The antibody covered a patch of helices and loops on an HNH nuclease domain-containing protein from Paracoccaceae, a surface where acidic side chains alternate with arginines and small alanines. All structures and binding effects here were computed, not measured in a lab.

Target sequence: MAGHFFTTARGKAIRDSVLRRDDYTCQMCGADLRPGKRHKHSAVVDHTRPVSLRPDLQEDRDNMRAVCRTCHAVCDSIEKRANGDEARIAREKAAYRPVGRDGYPVNLK

Starting design: VH: EVQLVESGGVLVKPGGSLKLSCAASGFSLKSYRMSWVRQTPEKRLEWVATISRRGTEIYYTDDVKGRFTVSRDNARNNLFLQMSHLRSEDTGIYYCSRLLPQWIIDFWGRGTTLTVSS VL: DIQMTQSPTSLSVSVGETVTITCRISENSNNYLAWYQQKEGKSPQLLVYAASTLADGVPSRFSGSGSGTQYSLKINSLQSEDFGNYYCQHVRNETLTFGGGTKVEIK

Predicted complex (target, then binder):
Amino acid sequence: MAGHFFTTARGKAIRDSVLRRDDYTCQMCGADLRPGKRHKHSAVVDHTRPVSLRPDLQEDRDNMRAVCRTCHAVCDSIEKRANGDEARIAREKAAYRPVGRDGYPVNLK
Amino acid sequence: EVQLVESGGVLVKPGGSLKLSCAASGFSLKSYRMSWVRQTPEKRLEWVATISRRGTEIYYTDDVKGRFTVSRDNARNNLFLQMSHLRSEDTGIYYCSRLLPQWIIDFWGRGTTLTVSS
Amino acid sequence: DIQMTQSPTSLSVSVGETVTITCRISENSNNYLAWYQQKEGKSPQLLVYAASTLADGVPSRFSGSGSGTQYSLKINSLQSEDFGNYYCQHVRNETLTFGGGTKVEIK
């Protein structure tokens, strides 16, 4: 459902607004995001709470974050492991440590 | 070590103008979204403004729109808050704040005190 | 319009007691809720983010919990260095909102 939404004209506009808000930066690992679909740093918009569980949040930009493909795979794994546990999904995605370009947390010296 | 040092806070009459500065050291400012947050005399925290890494997205709390302008100089690791038409309600300690991608503040500056009084 | 209600406004407690501070938010926070500590004369510091994740270097006697519209910060066996002000914070539509604060002071 989330992939289909972002192919619509309205979904594309919302996707673009999320990417601009997030400064074309992965909100999980800090990588600079690029256009296209086949790069590990290609931009993806992740619904924090999946549309399958929260269709009422499909267009809610606060339920969306720009991520890279690598971090999107982490999000998919969290969703699969949680087996429909919405609160667990939101908690685990939010708790994934922010990292800098070198893969280390940005708040460490 | 990471440091954020604000300066420029003084006593100003209502209607006046003032520019606050924030000098960052120990990290590259260009890598972070930055905010200004103020603390009132009653100890409430109030978000003032946020500026994206490149300055292309800027957000203000409603009561400062049209009066305050945030800007950044990434080459010199400086953040600024230009204030005009100051009111007594603007009185407080102004903190320069570093944001992580989750819109949380992992580092607060020392603060600089602005007093707006006759 | 996000409204955040933090309670209690103040607490008088002794060292060793357990403290619970509550933050209620008028809308679902999606667990993007943070807690900050401000000691007297100092700047605030991050304690908890994502509702329940401790920031690096924060003692384990602190814990965060909650979901939806209600969140809590708990201090087990409060230490003398824990006195000060505590604030919750939420982000919605690029707007940061803080709770009104809780003063934790010595009895």

Numbering runs sequentially along each chain, not by an antibody scheme. Binder residues are marked VH or VL, and unmarked residues are the target's.

## Trial 1

VH R33->D replaced a CDR-H1 arginine that formed a salt bridge with D22 and hydrogen-bonded to the R21 backbone. The swap was predicted to weaken binding greatly. No reliable pose emerged, perhaps because the new carboxylate was repelled by D22 and D23.

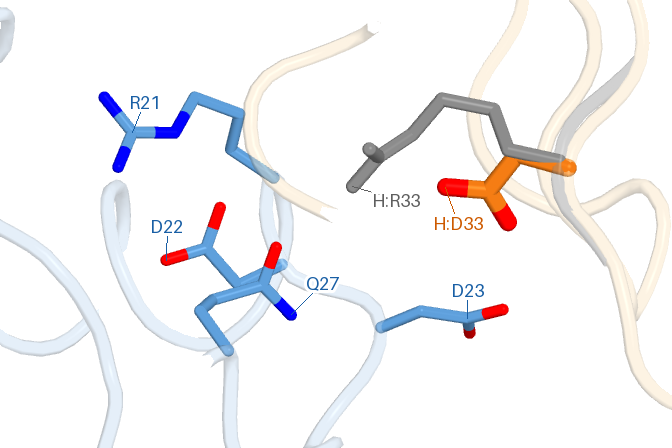
VH R33->D overlaid on the earlier pose near R21, D22 and D23, with the old side chain gray, the new one orange and target residues blue. Throughout, dashed lines are the polar contacts of just the one model drawn; some don't hold up in repeat predictions, and the text doesn't count them.

## Trial 2

VH Y32->L changed a CDR-H1 tyrosine with no lasting target contact. Predicted binding stayed about level. The leucine settled against V99, but that hydrophobic contact apparently added little.

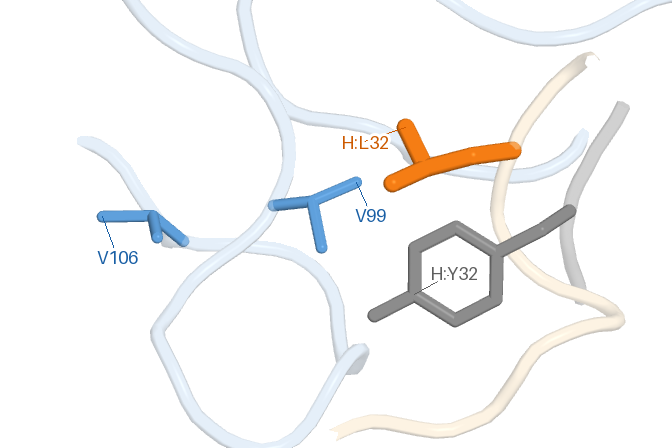
VH Y32->L with V99 and V106.

## Trial 3

VH L100->Q + VH Q102->N altered CDR-H3, where the leucine had no stable partner and the glutamine hydrogen-bonded to the A94 backbone. Little change in binding was predicted. In a shifted pose, VH N102 kept that bond and added one to R97, while VH Q100 stayed unengaged.

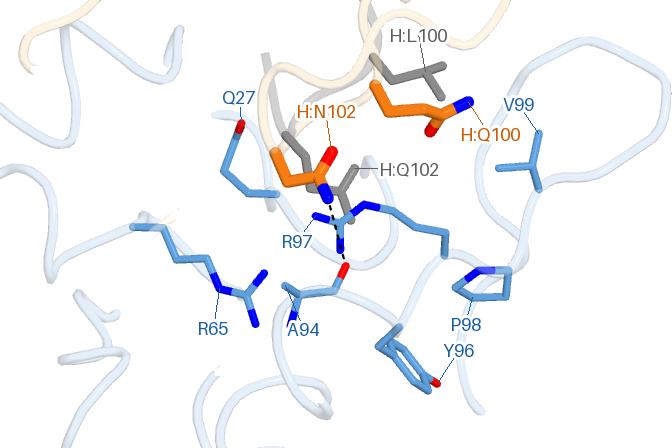
VH L100->Q + VH Q102->N near Q27, A94 and R97.

## Trial 4

VH R53->N + VL N28->I removed a CDR-H2 arginine that paired with D23 and D32 and hydrogen-bonded to T25, plus an asparagine that grazed target R54. The pair left predicted binding roughly unchanged. VH N53 only rested on T25, and VL I28 found no steady partner. The pose shifted, and new bonds, including a salt bridge from VH K30 to D32, may have compensated.

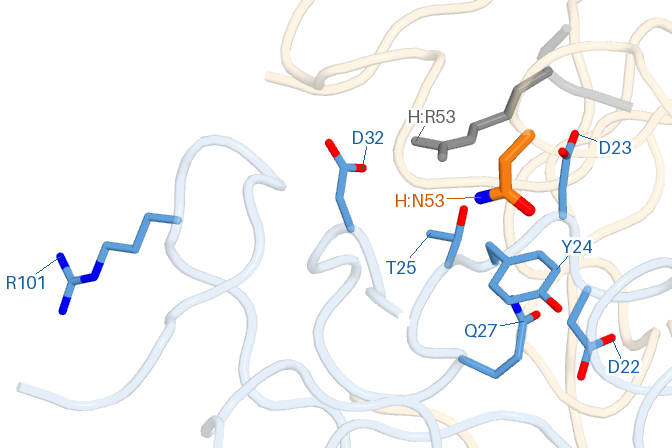
VH R53->N with D23, T25 and D32.

## Trial 5

VL N31->Y + VL Y32->I changed neighbours in CDR-L1. The asparagine had brushed R49 and R91, while the tyrosine hydrogen-bonded to T48 and lay against A94. Together they were predicted to strengthen binding, giving a new running best. VL Y31 packed against A90 and R91, and VL I32 just reached A94. The shifted pose also eased a like-charge approach between VL E94 and D62, though either swap could have been responsible.

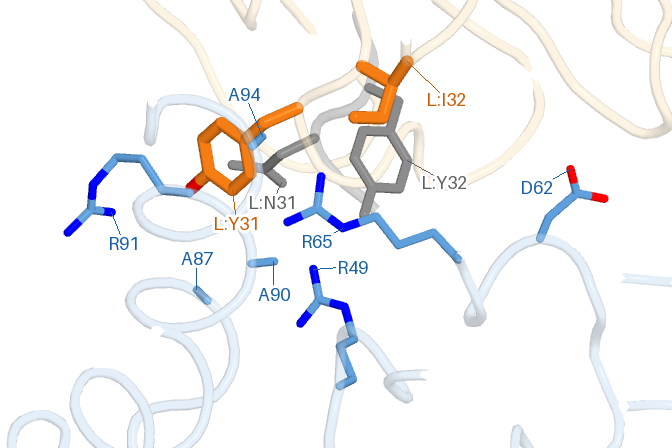
VL N31->Y + VL Y32->I near A90, R91 and A94.

## Trial 6

VL Y31->N restored the original asparagine in place of the tyrosine lying on A90 and R91. This was predicted to strengthen binding further and was carried forward. The asparagine kept both contacts, and as the pose adjusted, the VL S29 backbone gained a hydrogen bond to R49. Only VL Y32->I now differed from the start, so it earned the credit. The smaller side chain probably let the loop sit better against the helix.

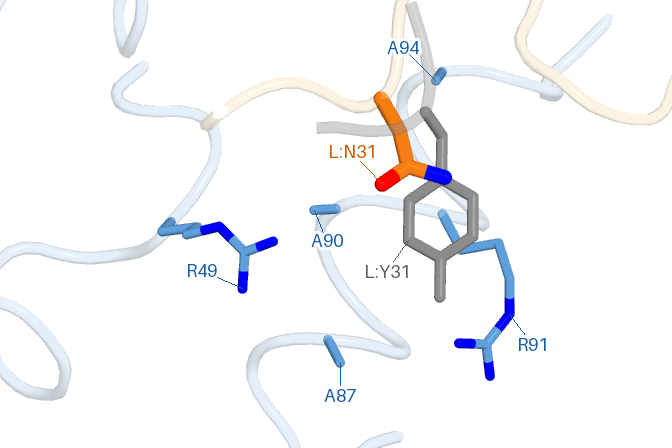
VL Y31->N with R49, A90 and R91.

## Trial 7

VH R53->K + VL R92->W replaced two arginines, the first paired with D23 and D32, the second, in CDR-L3, with D60 and D62. The prediction was for much weaker binding, and the model could not place the antibody with confidence. Tryptophan cannot form salt bridges and lysine offers fewer hydrogen bonds than arginine, so either may have contributed.

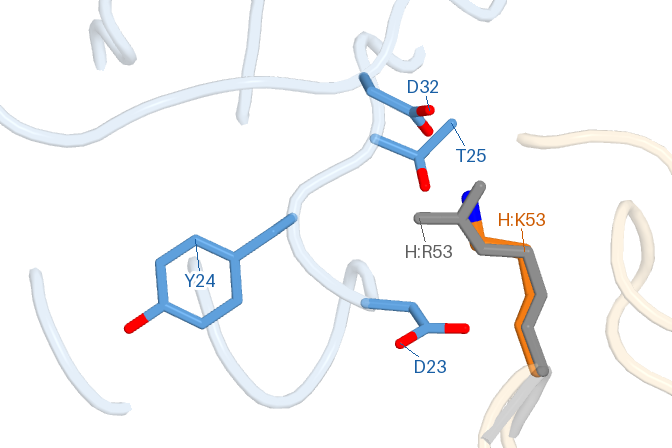
VH R53->K overlaid on the earlier pose near D23, T25 and D32.

## Trial 8

VL A50->I + VL R92->K enlarged a CDR-L2 alanine resting on A94 and changed the arginine bridging D60 and D62. These swaps were predicted to weaken binding sharply. Both new residues kept their partners, but the pose moved and VH R53 lost part of its hold on D23. The bulkier isoleucine may have pushed the antibody out of register.

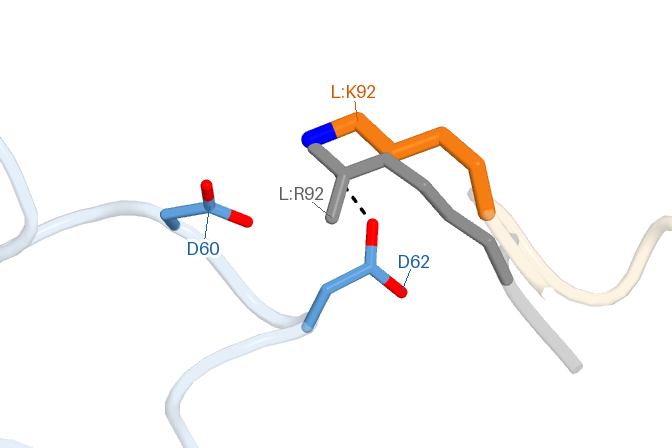
VL R92->K with D60 and D62.

## Trial 9

VH Q102->N shortened a residue whose backbone now hydrogen-bonded to Q27. It was predicted to weaken binding. The bond disappeared, and the asparagine only skimmed A94 and R97. Trial 3 had tolerated this swap with a partner swap and a different pose, so the cost seemed to depend on context.

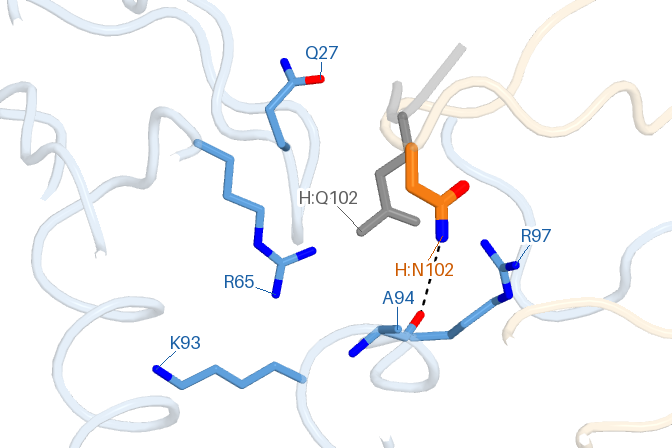
VH Q102->N with Q27, A94 and R97.

## Trial 10

VL T53->N + VL R92->K changed a CDR-L2 threonine at the fringe of A95 and R97, along with the arginine facing D60 and D62. Weaker binding was predicted. The lysine kept both salt bridges and the asparagine still brushed A95, but the pose shifted and VL Y49 left R97. The contacts did not single out a cause.

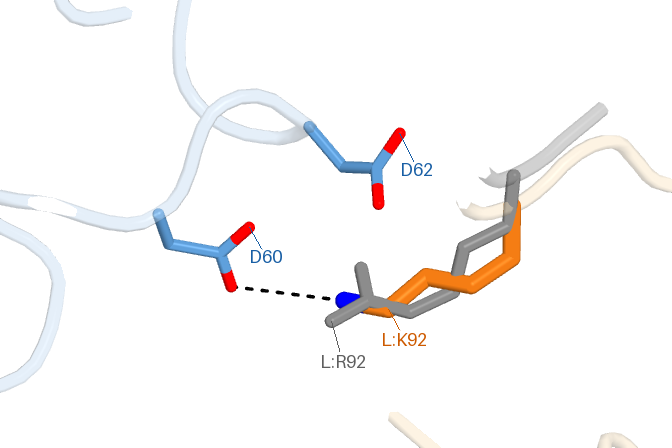
VL R92->K beside D60 and D62.

## Trial 11

VH R53->N + VL E94->R removed the arginine gripping D23, T25 and D32, and reversed the charge of a CDR-L3 glutamate that lay on R21 and paired with R61. Binding was predicted to weaken drastically, with no dependable pose. Since trial 4 had tolerated VH R53->N, the likelier cause was an arginine facing two target arginines.

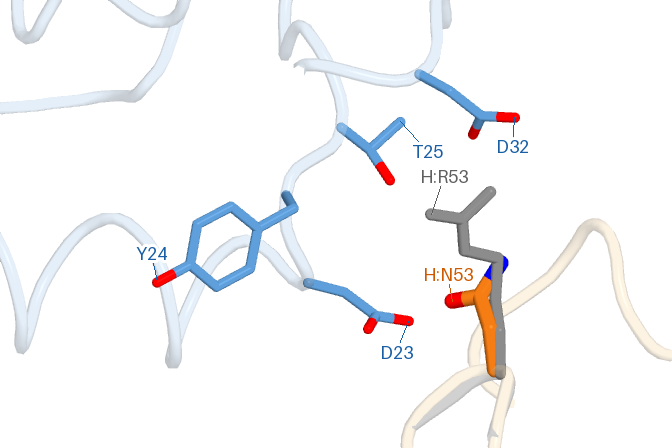
VH R53->N overlaid on the earlier pose near D23, T25 and D32.

## Trial 12

VL R92->K changed only the arginine paired with D60 and D62. On its own, it was predicted to weaken binding. Both salt bridges survived, so the contacts did not explain the loss, though arginine's broad guanidinium group may span two carboxylates better. This swap could account for trial 10, while the steeper fall in trial 8 suggested an extra cost from VL A50->I.

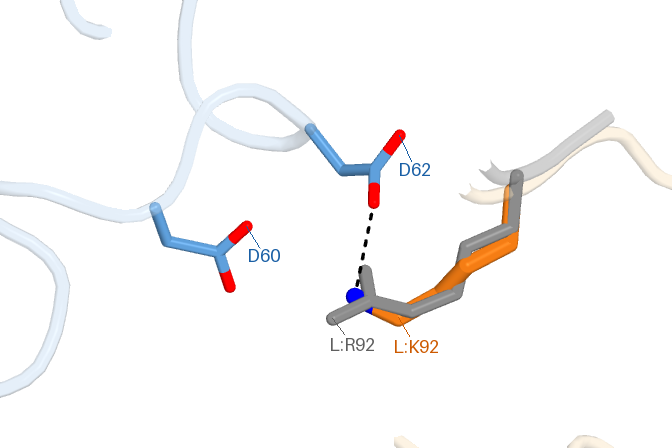
VL R92->K next to D60 and D62.

## Trial 13

VH Q102->D + VL S29->D put aspartates at the position bonded to Q27 and at a CDR-L1 serine bonded to R49 and the D62 backbone. The pair was predicted to weaken binding severely. The pose shifted and those bonds vanished, leaving VH D102 grazing A94 and VL D29 grazing R49. Short, charged side chains may have fitted poorly at either site.

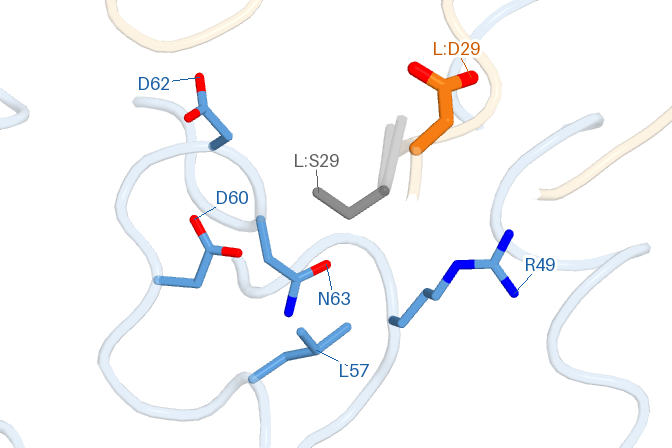
VL S29->D with R49, D60 and D62.

## Trial 14

VH R33->Q + VH L100->Q replaced an arginine now bonded only to the R21 backbone and a leucine now touching L108. The combination was predicted to strengthen binding and became the running best. VH Q33 packed against D23, VH Q100 stayed on L108, and VH I104 joined it there. Neither swap was tested alone. Taken with trial 1, the result suggested that VH position 33 could do without a positive charge but not accept a negative one.

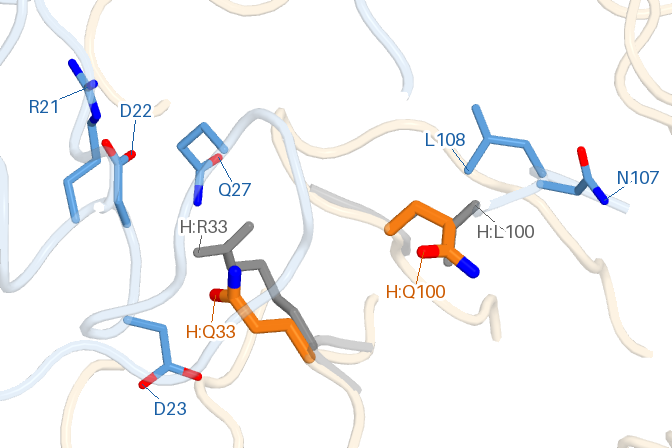
VH R33->Q + VH L100->Q near R21, D23 and L108.

## Trial 15

VL S29->E + VL A50->V changed the serine bonded to R49 and D62 and the alanine against A94. A large weakening of binding was predicted, and no trustworthy pose was found. As with isoleucine in trial 8, a branched side chain may have crowded A94, although the glutamate could not be ruled out.

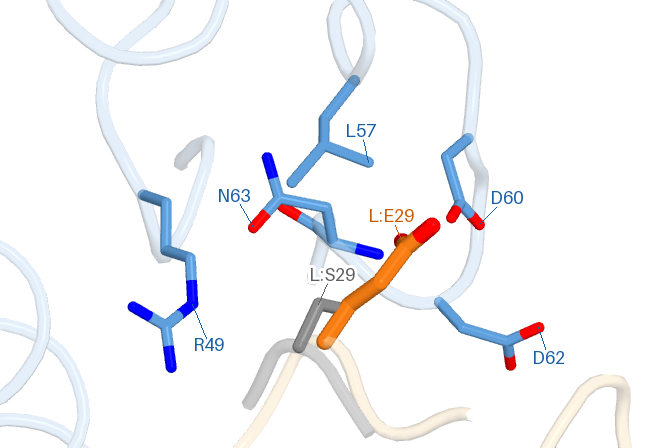
VL S29->E overlaid on the earlier pose near R49, D60 and D62.

## Trial 16

VL R92->M put an uncharged chain in place of the arginine bridging D60 and D62. This was predicted to weaken binding greatly. Methionine held no stable contact, the pose moved, and CDR-L1 lost hydrogen bonds to R49 and D62. The positive charge apparently anchored this side of the interface.

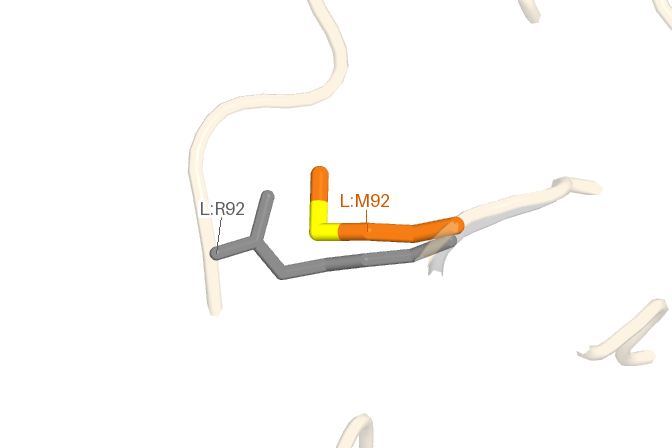
VL R92->M, with the earlier binder overlaid on the new pose and no target residue near enough to draw.

## Trial 17

VL S29->E + VL T53->N changed the serine bonded to R49 and D62 and the threonine brushing A95. Predicted binding hardly moved, so the running best stood. VL E29 formed salt bridges with R49 and target R54 and packed against L57, while VL N53 stayed peripheral. Lost contacts with D62, R91 and L108 may have offset those gains. Glutamate being tolerated here pointed to VL A50->V as the problem in trial 15.

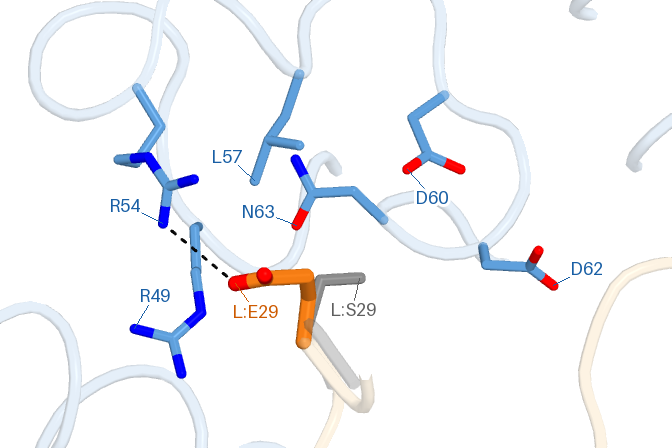
VL S29->E with target R49, R54 and L57.

## The resulting design

The best design came from trial 14 and carried VH R33->Q + VH L100->Q + VL Y32->I. It had a confidently modelled interface and was predicted to bind far more strongly than the start.

Final design: VH: EVQLVESGGVLVKPGGSLKLSCAASGFSLKSYQMSWVRQTPEKRLEWVATISRRGTEIYYTDDVKGRFTVSRDNARNNLFLQMSHLRSEDTGIYYCSRLQPQWIIDFWGRGTTLTVSS VL: DIQMTQSPTSLSVSVGETVTITCRISENSNNILAWYQQKEGKSPQLLVYAASTLADGVPSRFSGSGSGTQYSLKINSLQSEDFGNYYCQHVRNETLTFGGGTKVEIK

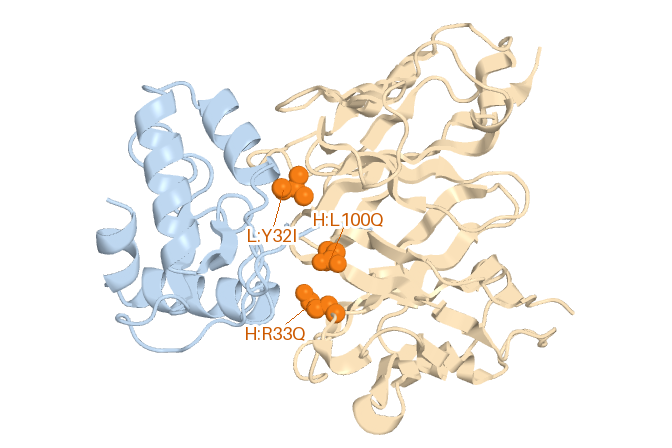
The final complex, with the target pale blue, the binder pale orange and side chains that differ from the start as orange spheres.

## What the target wants

The predictions favored arginine at VL 92, facing D60 and D62, where lysine fell short and methionine did far worse. They also favored keeping VL E94 beside R21 and R61. VH R53 engaged D23, T25 and D32, though one variant managed without it, and neutral glutamine suited VH 33 beside D23.

Against the helix carrying A90, R91 and A94, the predictions favored modest side chains: asparagine at VL 31, isoleucine at VL 32 and alanine at VL 50. Glutamine at VH 102 preserved the bonds to Q27, while VH Q100, VH I104, VL L46 and VL Y49 gathered around L108.

The clearest things to avoid were an acid at VH 33 and an uncharged residue at VL 92. On evidence from paired swaps only, the predictions also disfavored a positive charge at VL 94, branched bulk at VL 50, and aspartates at VL 29 and VH 102 together.